Substitutions in a minibinder against a psyllid FAM136A-like protein

The target is protein FAM136A-like isoform X1 from Psyllidae, or possibly one domain of it.

Target sequence: MGEAANQKINNAVMKIMVDIDKQFLRKMQADMHRCSVKCCENKDATMEGVQECLEVCSAPFMRAQKYLQMEFEQYQTRLQRCVLDCNDEIKDKMGVNPKQSDMDAYTRQFESCAEKCVDKHIALLPTLFQKIKKYLSDNSSY

Starting binder sequence: SSIRRILLQIAELNYLIANFFISYPPPGLAKEAKKEGKKIYDDIVKKIEKVEDNEFDKVPEFFKDINELREFLRDVLDKN

Computed backbone of the complex, before any changes:
């Protein structure tokens, strides 16, 4: 039960990340390298000129990576906050001098609350993926 | 156990996401970034495995540790 359920969110996120790579990032990386080759082949450019050219070539790929990092950071932070809220709720119920006989029940209540957080964030993944695909489709060109 | 299990799940998810993004730098740099990321992750896991079921005060502390892994990722991406 627990180990299989724990792997569910990891598998779902990994599948999305692999799809993002295959549908967008790998092509953008190839485009960046193709652009970079042209920079290096310009015999009229100074060394500084070649460096500036390479930076322009890499900008679309770098923007895509930073956008994705931001989206997944927001997703991670939301999940983290949800679990912290569960923890705070249990600590509020425990009070100053909790009974030792109640500790197993508090632990089960925390687990139930945290598992709902995980399920909620799994359910958000289709929407997150569509948002990412729209952004990358709109911003995949130079 | 239940607290430990949930924290391990979240730590693993954060590591998985970080590892995806640090795979794009050139192979030598990616290899070194993966080694450092794994060290950070392994240290977090060692701390989580010591957590007992009734140690609710330690949960926020582990989220601070997990944020270190996210900051590492941001640093790697900013250098590129």
């Amino acid at each position: 039960m627990g180990e299989a359920a724990n792997q569910k969110i990891n598998n779902a996120v990994m599948k999305i990340m692999v799809d993002i790579d295959k549908q967008f990032l790998r092509k953008m990386q190839a485009d960046m390298h193709r652009c970079s080759v042209k920079c290096c082949e310009n015999k009229d450019a100074t060394m500084e000129g070649v460096q500036e050219c390479l930076e322009v070539c890499s900008a679309p790929f770098m923007r895509a990576q930073k956008y994705l990092q931001m989206e997944f950071e927001q997703y991670q932070t939301r999940l983290q906050r949800c679990v912290l809220d569960c923890n705070d709720e249990i600590k509020d119920k425990m009070g100053v001098n909790p009974k030792q006989s109640d500790m197993d029940a508090y632990t089960r209540q925390f687990e139930s609350c945290a598992e709902k957080c995980v399920d909620k964030h799994i359910a958000l993944l289709p929407t997150l993926f569509q948002k990412i695909k729209k952004y990358l489709s709109d911003n995949s060109s130079y | 156990s239940s607290i430990r299990r949930i924290l391990l799940q979240i730590a693993e998810l954060n590591y998985l996401i970080a590892n995806f993004f640090i795979s794009y730098p050139p192979p030598g740099l990616a290899k070194e970034a993966k080694k450092e990321g794994k060290k950070i992750y392994d240290d977090i896991v060692k701390k989580i495995e010591k957590v007992e079921d009734n140690e609710f005060d330690k949960v926020p502390e582990f989220f601070k540790d997990i944020n270190e892994l996210r900051e590492f990722l941001r640093d790697v991406l900013d250098k590129n």

All structures and changes in binding described here are predictions, not measurements.

Trial 1 makes I10Y/L16M/Y24F/F56I in the binder, and the change is predicted to hurt binding. In helix 1, Y10 trades the target's V83 for L79 and hydrogen bonds to Q76 and Q80, while M16 adds target V13. F24 lacks the hydroxyl that bonded to target D21. In helix 3, the smaller I56 gives up target K91 and F110. The last two look costly, but none is tested separately here. The starting design remains the baseline.

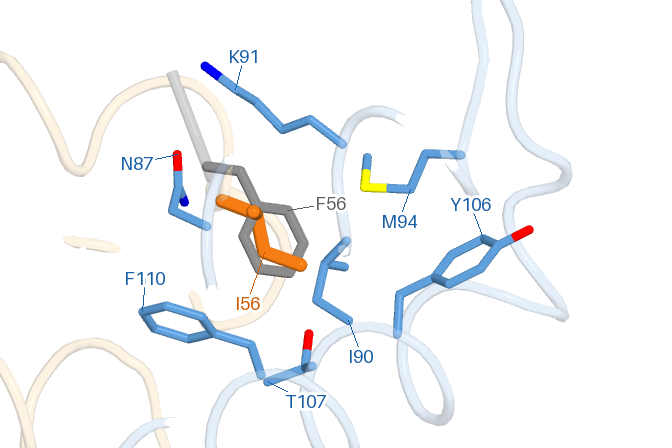
Binder F56I near target I90, M94, Y106 and F110, with the old side chain gray, the new one orange and target residues blue. The close-ups each come from a single predicted structure, whose polar contacts are dashed; some don't hold up in repeat predictions, and the text doesn't count them.

Trial 2 tests L16F, which appears to leave predicted affinity where it was. The binder's leucine lies against target N10 and M14, whereas the ring keeps M14, leaves N10 and reaches V13 and M17. Exchanging one hydrophobic fit for another seems to bring no net gain, and L16 stays.

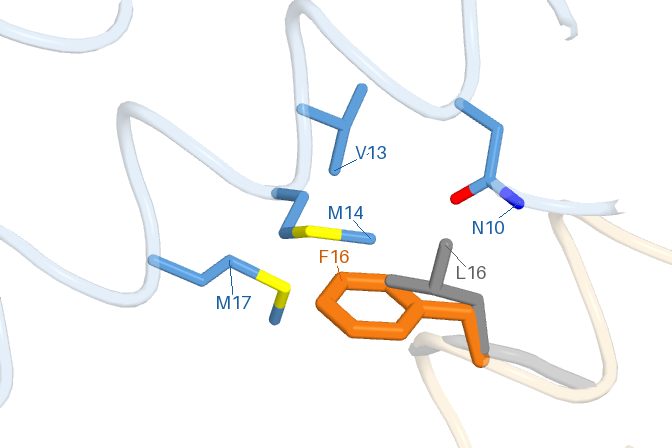
Binder L16F with target N10, V13, M14 and M17.

Trial 3 sets S2G against the baseline, and the predicted advantage goes to the variant. The serine, in the loop before helix 1, packs against target E111 and hydrogen bonds to it. Glycine makes the bond through its backbone. Elsewhere, binder L16 reaches target M17, and binder R70 gains hydrogen bonds to target T77 and the E73 backbone. A more flexible terminus may let the binder settle differently. S2G enters the baseline.

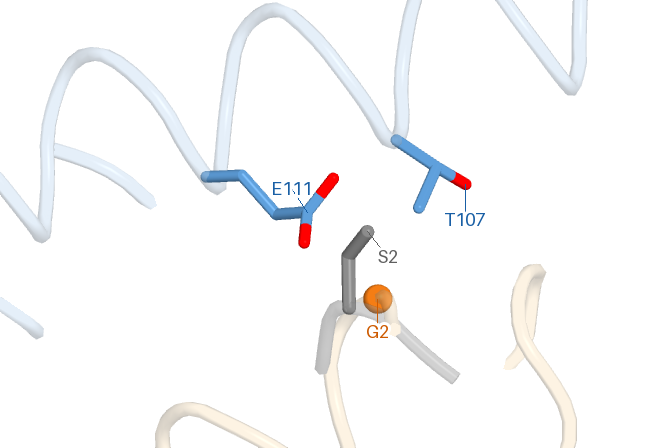
Binder S2G beside target T107 and E111.

Trial 4 introduces F21L, and predicted affinity goes down. The binder's ring in helix 1 rests on target L68, Q69 and F72. Leucine keeps L68 and Q69 but falls short of F72, so the lost aromatic contact plausibly explains the cost in this background. The baseline is unchanged.

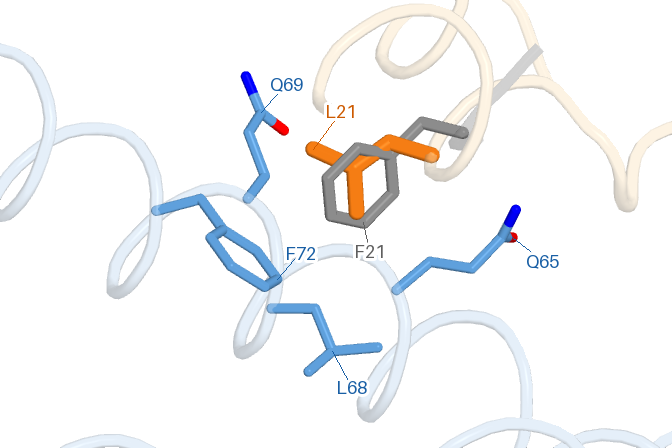
Binder F21L with target Q65, L68, Q69 and F72.

Trial 5 makes Q9N, which seems to hurt modelled binding. The binder's glutamine in helix 1 hydrogen bonds to the backbone of target N6 and touches N6 and I9. Asparagine, a carbon shorter, keeps only the packing on N6. It may leave a polar amide poorly satisfied, and it is also less comfortable in a helix. Q9 stays.

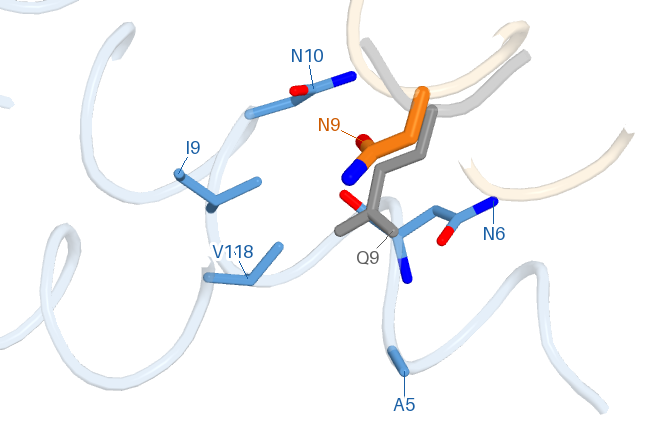
Binder Q9N near target N6, I9 and N10.

Trial 6 tests Y24R, which appears to leave predicted affinity lower. The binder's tyrosine hydrogen bonds to target D21 while lying against L25 and F61. Arginine forms a salt bridge with D21, bonds to Q29 and touches F61 and Q65, but leaves L25. Binder G2 also loses its bond to target E111. The added polar interactions apparently cannot replace the ring's fit, and Y24 stays.

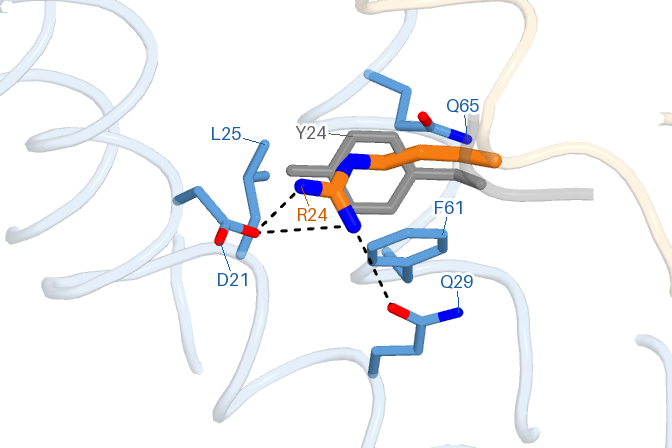
Binder Y24R among target D21, L25, Q29, F61 and Q65.

Trial 7 compares G2Y/Q9H/I10F/F63S with the baseline, and the prediction favors the baseline by a wide margin. Y2 lies across target F110, E111 and A114, and F10 adds target L79 and Q80. However, H9 loses the bond to target N6, and binder R5 loses its salt bridges to target E111 and E115. In helix 3, serine hardly reaches the target surface that F63 covered at Q80, V83 and L84. That gap is a likely contributor, though it is not isolated.

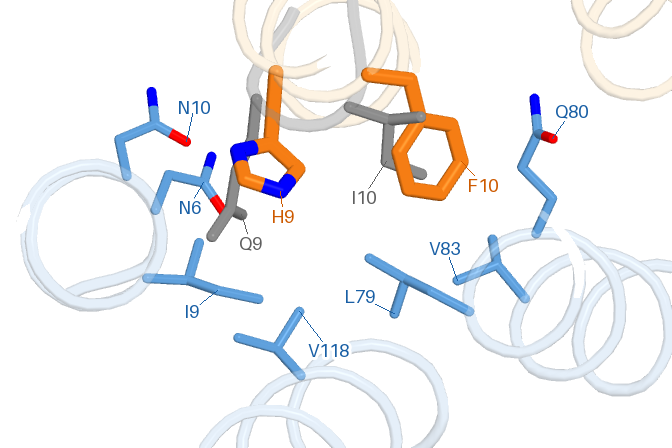
Binder Q9H and I10F with target N6, I9, L79, Q80 and V83.

Trial 8 introduces F56L, and predicted affinity falls. The binder's ring sits among target N87, I90, K91, M94, Y106 and F110. Leucine preserves the backbone hydrogen bond to N87, but packs against just I90 and F110. Like isoleucine in trial 1, it seems too small for this largely hydrophobic pocket. F56 stays.

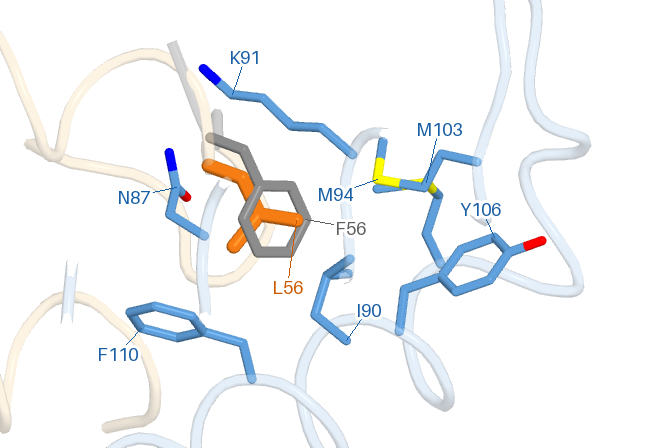
Binder F56L among target N87, I90, K91, M94, Y106 and F110.

Trial 9 makes G2R/I3M/E12L/F21Y, a change predicted to hurt binding badly. R2 forms a salt bridge with target E111, M3 stays on target F110, and L12 packs against target N10. Y21 keeps the old ring's neighbors and adds hydrogen bonds around target Q65, L68 and Q69. Binder I6 slips off target F110, but the contacts do little to explain so large a drop. The baseline holds.

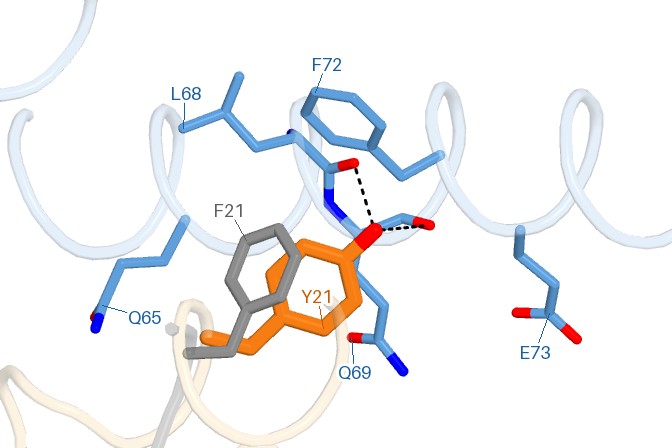
Binder F21Y with target Q65, L68, Q69 and F72.

Trial 10 tests Y24H, which appears to leave predicted affinity much lower. Histidine still bonds to target D21 and touches L25, and its backbone bonds to Q65, but it no longer reaches F61. The bond from binder G2 to target E111 disappears again. Together with trial 6, this suggests that a bond to D21 is not enough without a ring spanning both L25 and F61. Y24 stays.

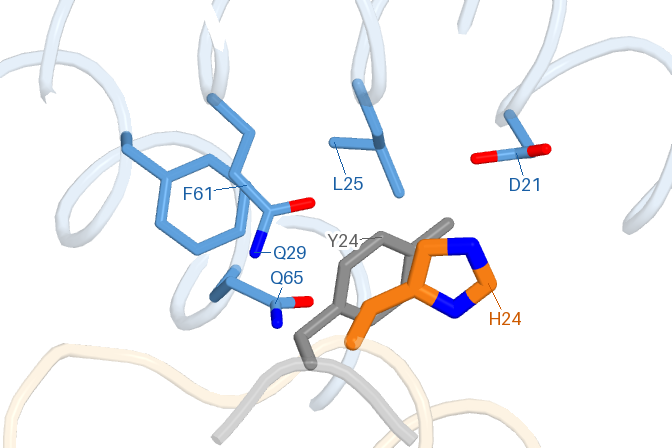
Binder Y24H among target D21, L25, F61 and Q65.

Trial 11 sets Q9F/E12D/L13T/Y24V against the baseline, and the baseline has a large predicted advantage. F9 gives up the bond to target N6 and reaches target L79, V118 and I122, while D12 bonds to target N10. The smaller T13 loses target I9, and V24 loses target D21 and L25. Removing the tyrosine fits the earlier setbacks at that position, although the other substitutions may share the cost.

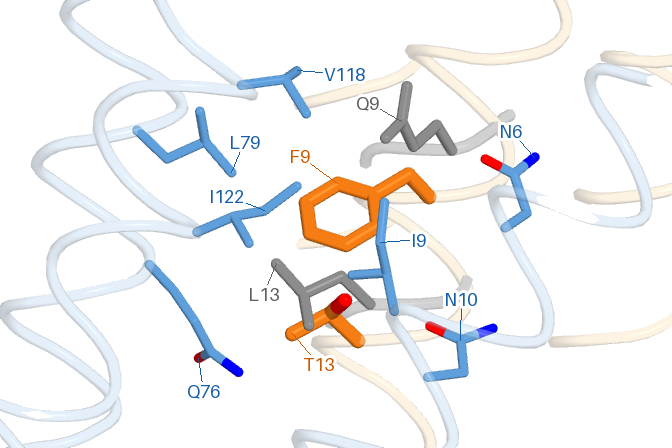
Binder Q9F and L13T near target I9, L79, V118 and I122.

Trial 12 introduces R70Q, and predicted affinity stays about the same. The binder's arginine in helix 3 hydrogen bonds to target T77, Q80 and the E73 backbone, whereas glutamine only grazes E73 and Q76. Those bonds may be worth little because water can replace them, or new packing by binder F20 and L73 may compensate. R70 stays.

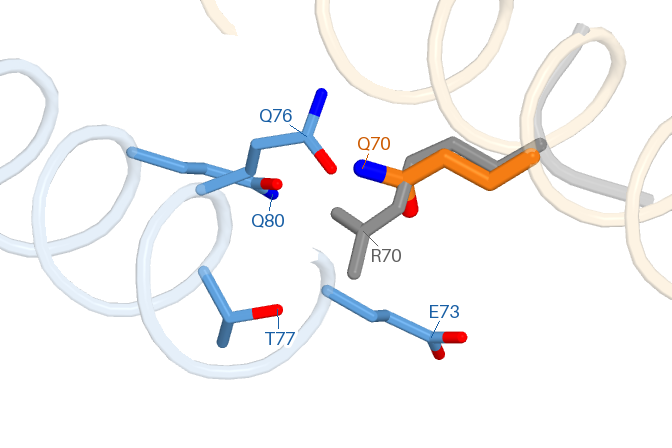
Binder R70Q beside target E73, Q76, T77 and Q80.

Trial 13 makes L16D/D53Y/N54L/F63Y, which seems to hurt modelled binding severely. D16 bonds to target N10 but loses M17 and places a charge against hydrophobic M14. In the loop before helix 3, Y53 leaves target T107 and L54 leaves target M103. Y63 bonds to the backbone of target Q80 but abandons V83 and L84. Trading hydrophobic cover for polar bonds may be the problem, though no single substitution can be blamed. None is kept.

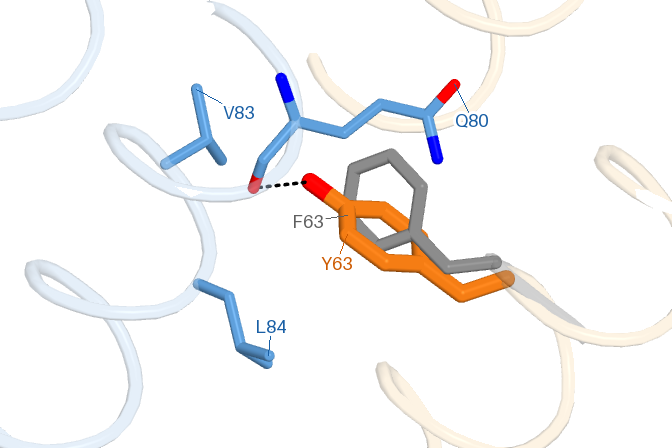
Binder F63Y with target Q80, V83 and L84.

Trial 14 tests I6R/L13M/L16F/R74D, which appears to leave predicted affinity lower. R6 keeps isoleucine's neighbors but brings a charge to target F110 and A114. M13 adds target L79, and F16 touches only target M14. In helix 3, D74 bonds to target Q69 but turns a salt bridge with target E73 into a meeting of like charges. Since L16F alone was neutral, the new charges are the likelier culprits. The baseline holds.

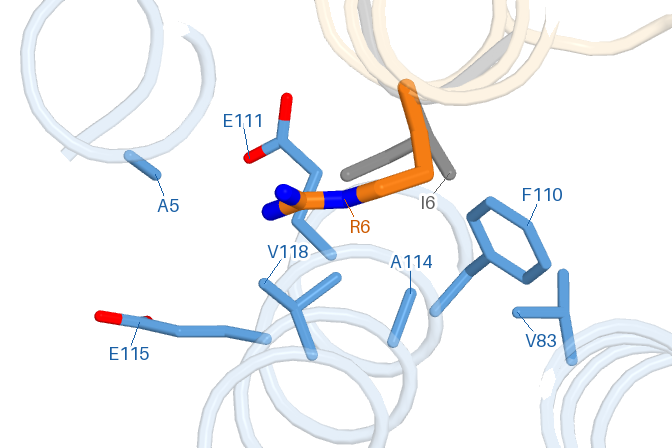
Binder I6R near target F110, A114 and E115.

Trial 15 compares D53E with the baseline, and the prediction favors the baseline. The binder's aspartate rests against target T107. The longer glutamate loses that contact and carries its negative charge close to target D104, so repulsion probably contributes.

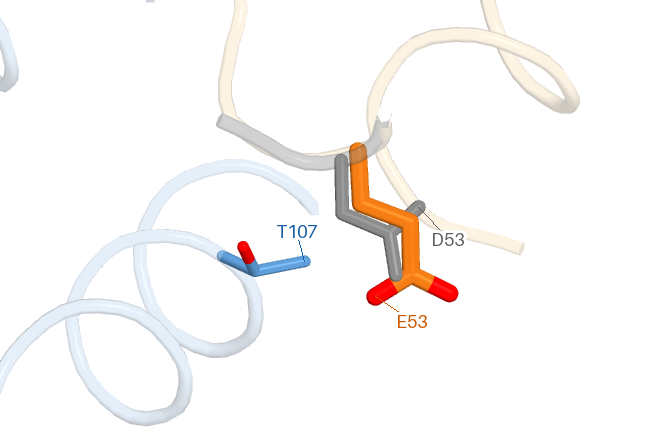
Binder D53E beside target T107.

Trial 16 introduces R5M/F20M/D53H/F63L, and predicted affinity goes down. M5 forfeits the hydrogen bond to target N6 and the salt bridges to target E111 and E115, while H53 stays on target T107. M20 keeps target M17 but loses L25, and L63 loses target V83. Both aromatic sites end up less well covered, though their share of the loss is unknown. The baseline is unchanged.

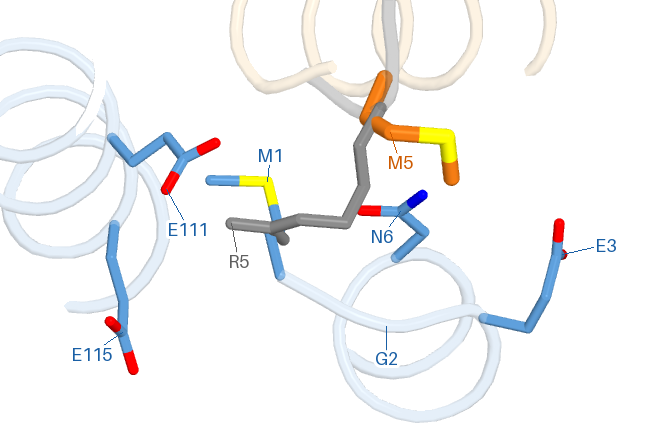
Binder R5M near target E3, N6, E111 and E115.

Trial 17 makes Q9A/F21L/P25L/R74K, and the change is predicted to help binding. A9, small and helix-friendly, stays against target N6, and its backbone bonds to target N10. L21 again loses target F72, now with a backbone bond to Q65. L25 replaces a loop proline that had no lasting contact, and only brushes target Q65. K74 keeps the salt bridge to target E73 and adds packing on Q69 and E73.

Elsewhere, binder I6 reaches target V83 and binder I10 reaches target L79 and Q80, while binder R5 loses its salt bridges. Helix 1 may be seated more closely, but similar gains appeared in trial 16 without a net benefit. Because F21L alone was unfavorable, its cost seems to be offset or altered by its companions. No one substitution can take the credit, and all four enter the baseline.

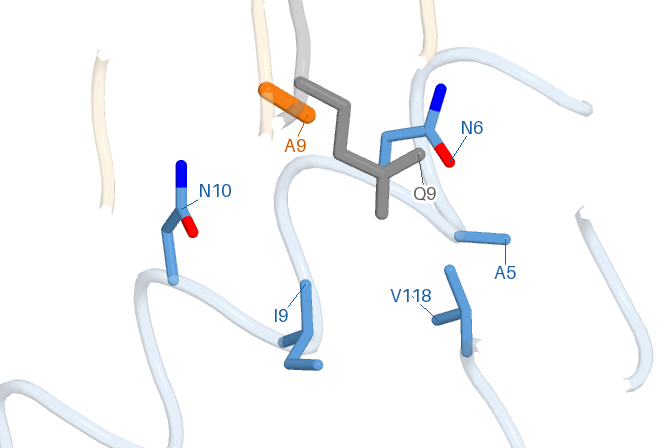
Binder Q9A with target N6, I9 and N10.

Trial 18 tests N54D, which appears to leave predicted affinity unchanged. Asparagine and aspartate are similar in shape, and both rest against target M103. The added charge on the binder's loop finds no evident partner or conflict. N54 stays.

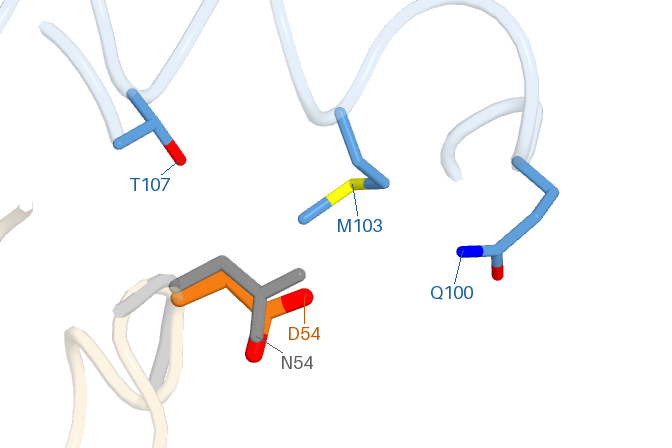
Binder N54D near target Q100, M103 and T107.

Trial 19 sets E12Q against the baseline, and the prediction is roughly a tie. Both side chains hydrogen bond from helix 1 to target N10, which suggests that this contact does not need a charge. E12 stays.

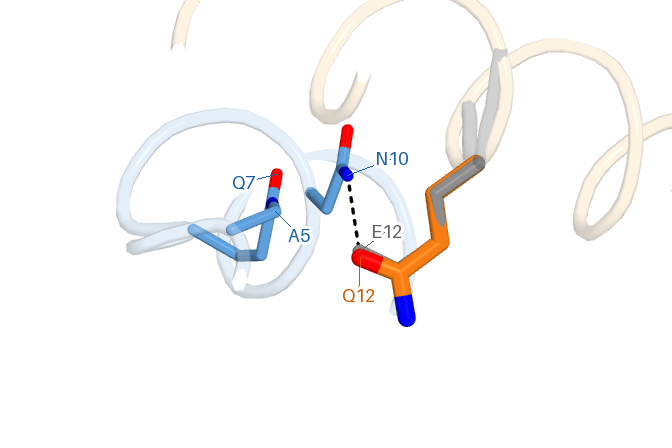
Binder E12Q with target A5, Q7 and N10.

The best design is the one from trial 17, carrying S2G/Q9A/F21L/P25L/R74K. It is predicted to bind better than the starting design, and its interface is modelled with confidence.

Final binder sequence: SGIRRILLAIAELNYLIANFLISYLPPGLAKEAKKEGKKIYDDIVKKIEKVEDNEFDKVPEFFKDINELREFLKDVLDKN

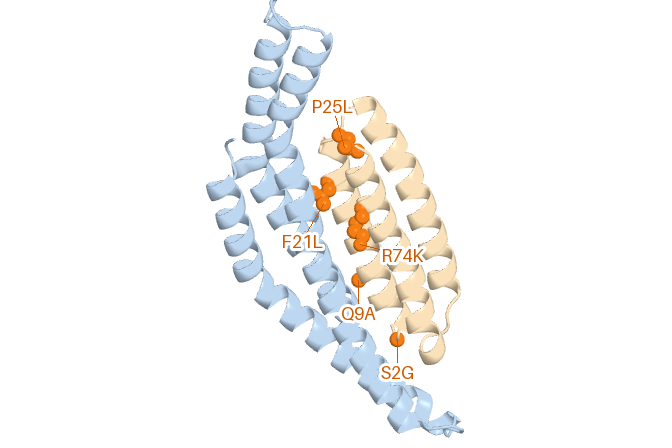
The whole final complex, with the target pale blue, the binder pale orange and side chains that differ from the start as orange spheres.

The predictions favor a binder that covers the target's hydrophobic surface with helices 1 and 3. The clearest preferences are tyrosine at binder position 24, bonding to target D21 while spanning L25 and F61, and phenylalanine at 56, filling the pocket around target I90, M94, Y106 and F110. Phenylalanines at 20 and 63 cover target M17 and L25, and V83 and L84, respectively, though they were only changed in combinations. Binder I3, I6, I10, L13, L16 and I17 continue the hydrophobic face, and position 16 accepts phenylalanine too.

Glycine is favored over serine at binder position 2. Alanine at 9, leucines at 21 and 25, and lysine at 74 are supported only as a set, and leucine at 21 is unfavorable alone. A positive side chain at 74 suits target E73, while binder D57 and D78 pair with target K91 and K66. Positions 12, 54 and 70 tolerate the polar replacements tried.

The predictions argue against replacing Y24, shrinking F56, or using asparagine at 9 or glutamate at 53. More tentatively, they disfavor charges on the hydrophobic face and an acid facing target E73. Extra hydrogen bonds or salt bridges should not be expected to make up for lost packing.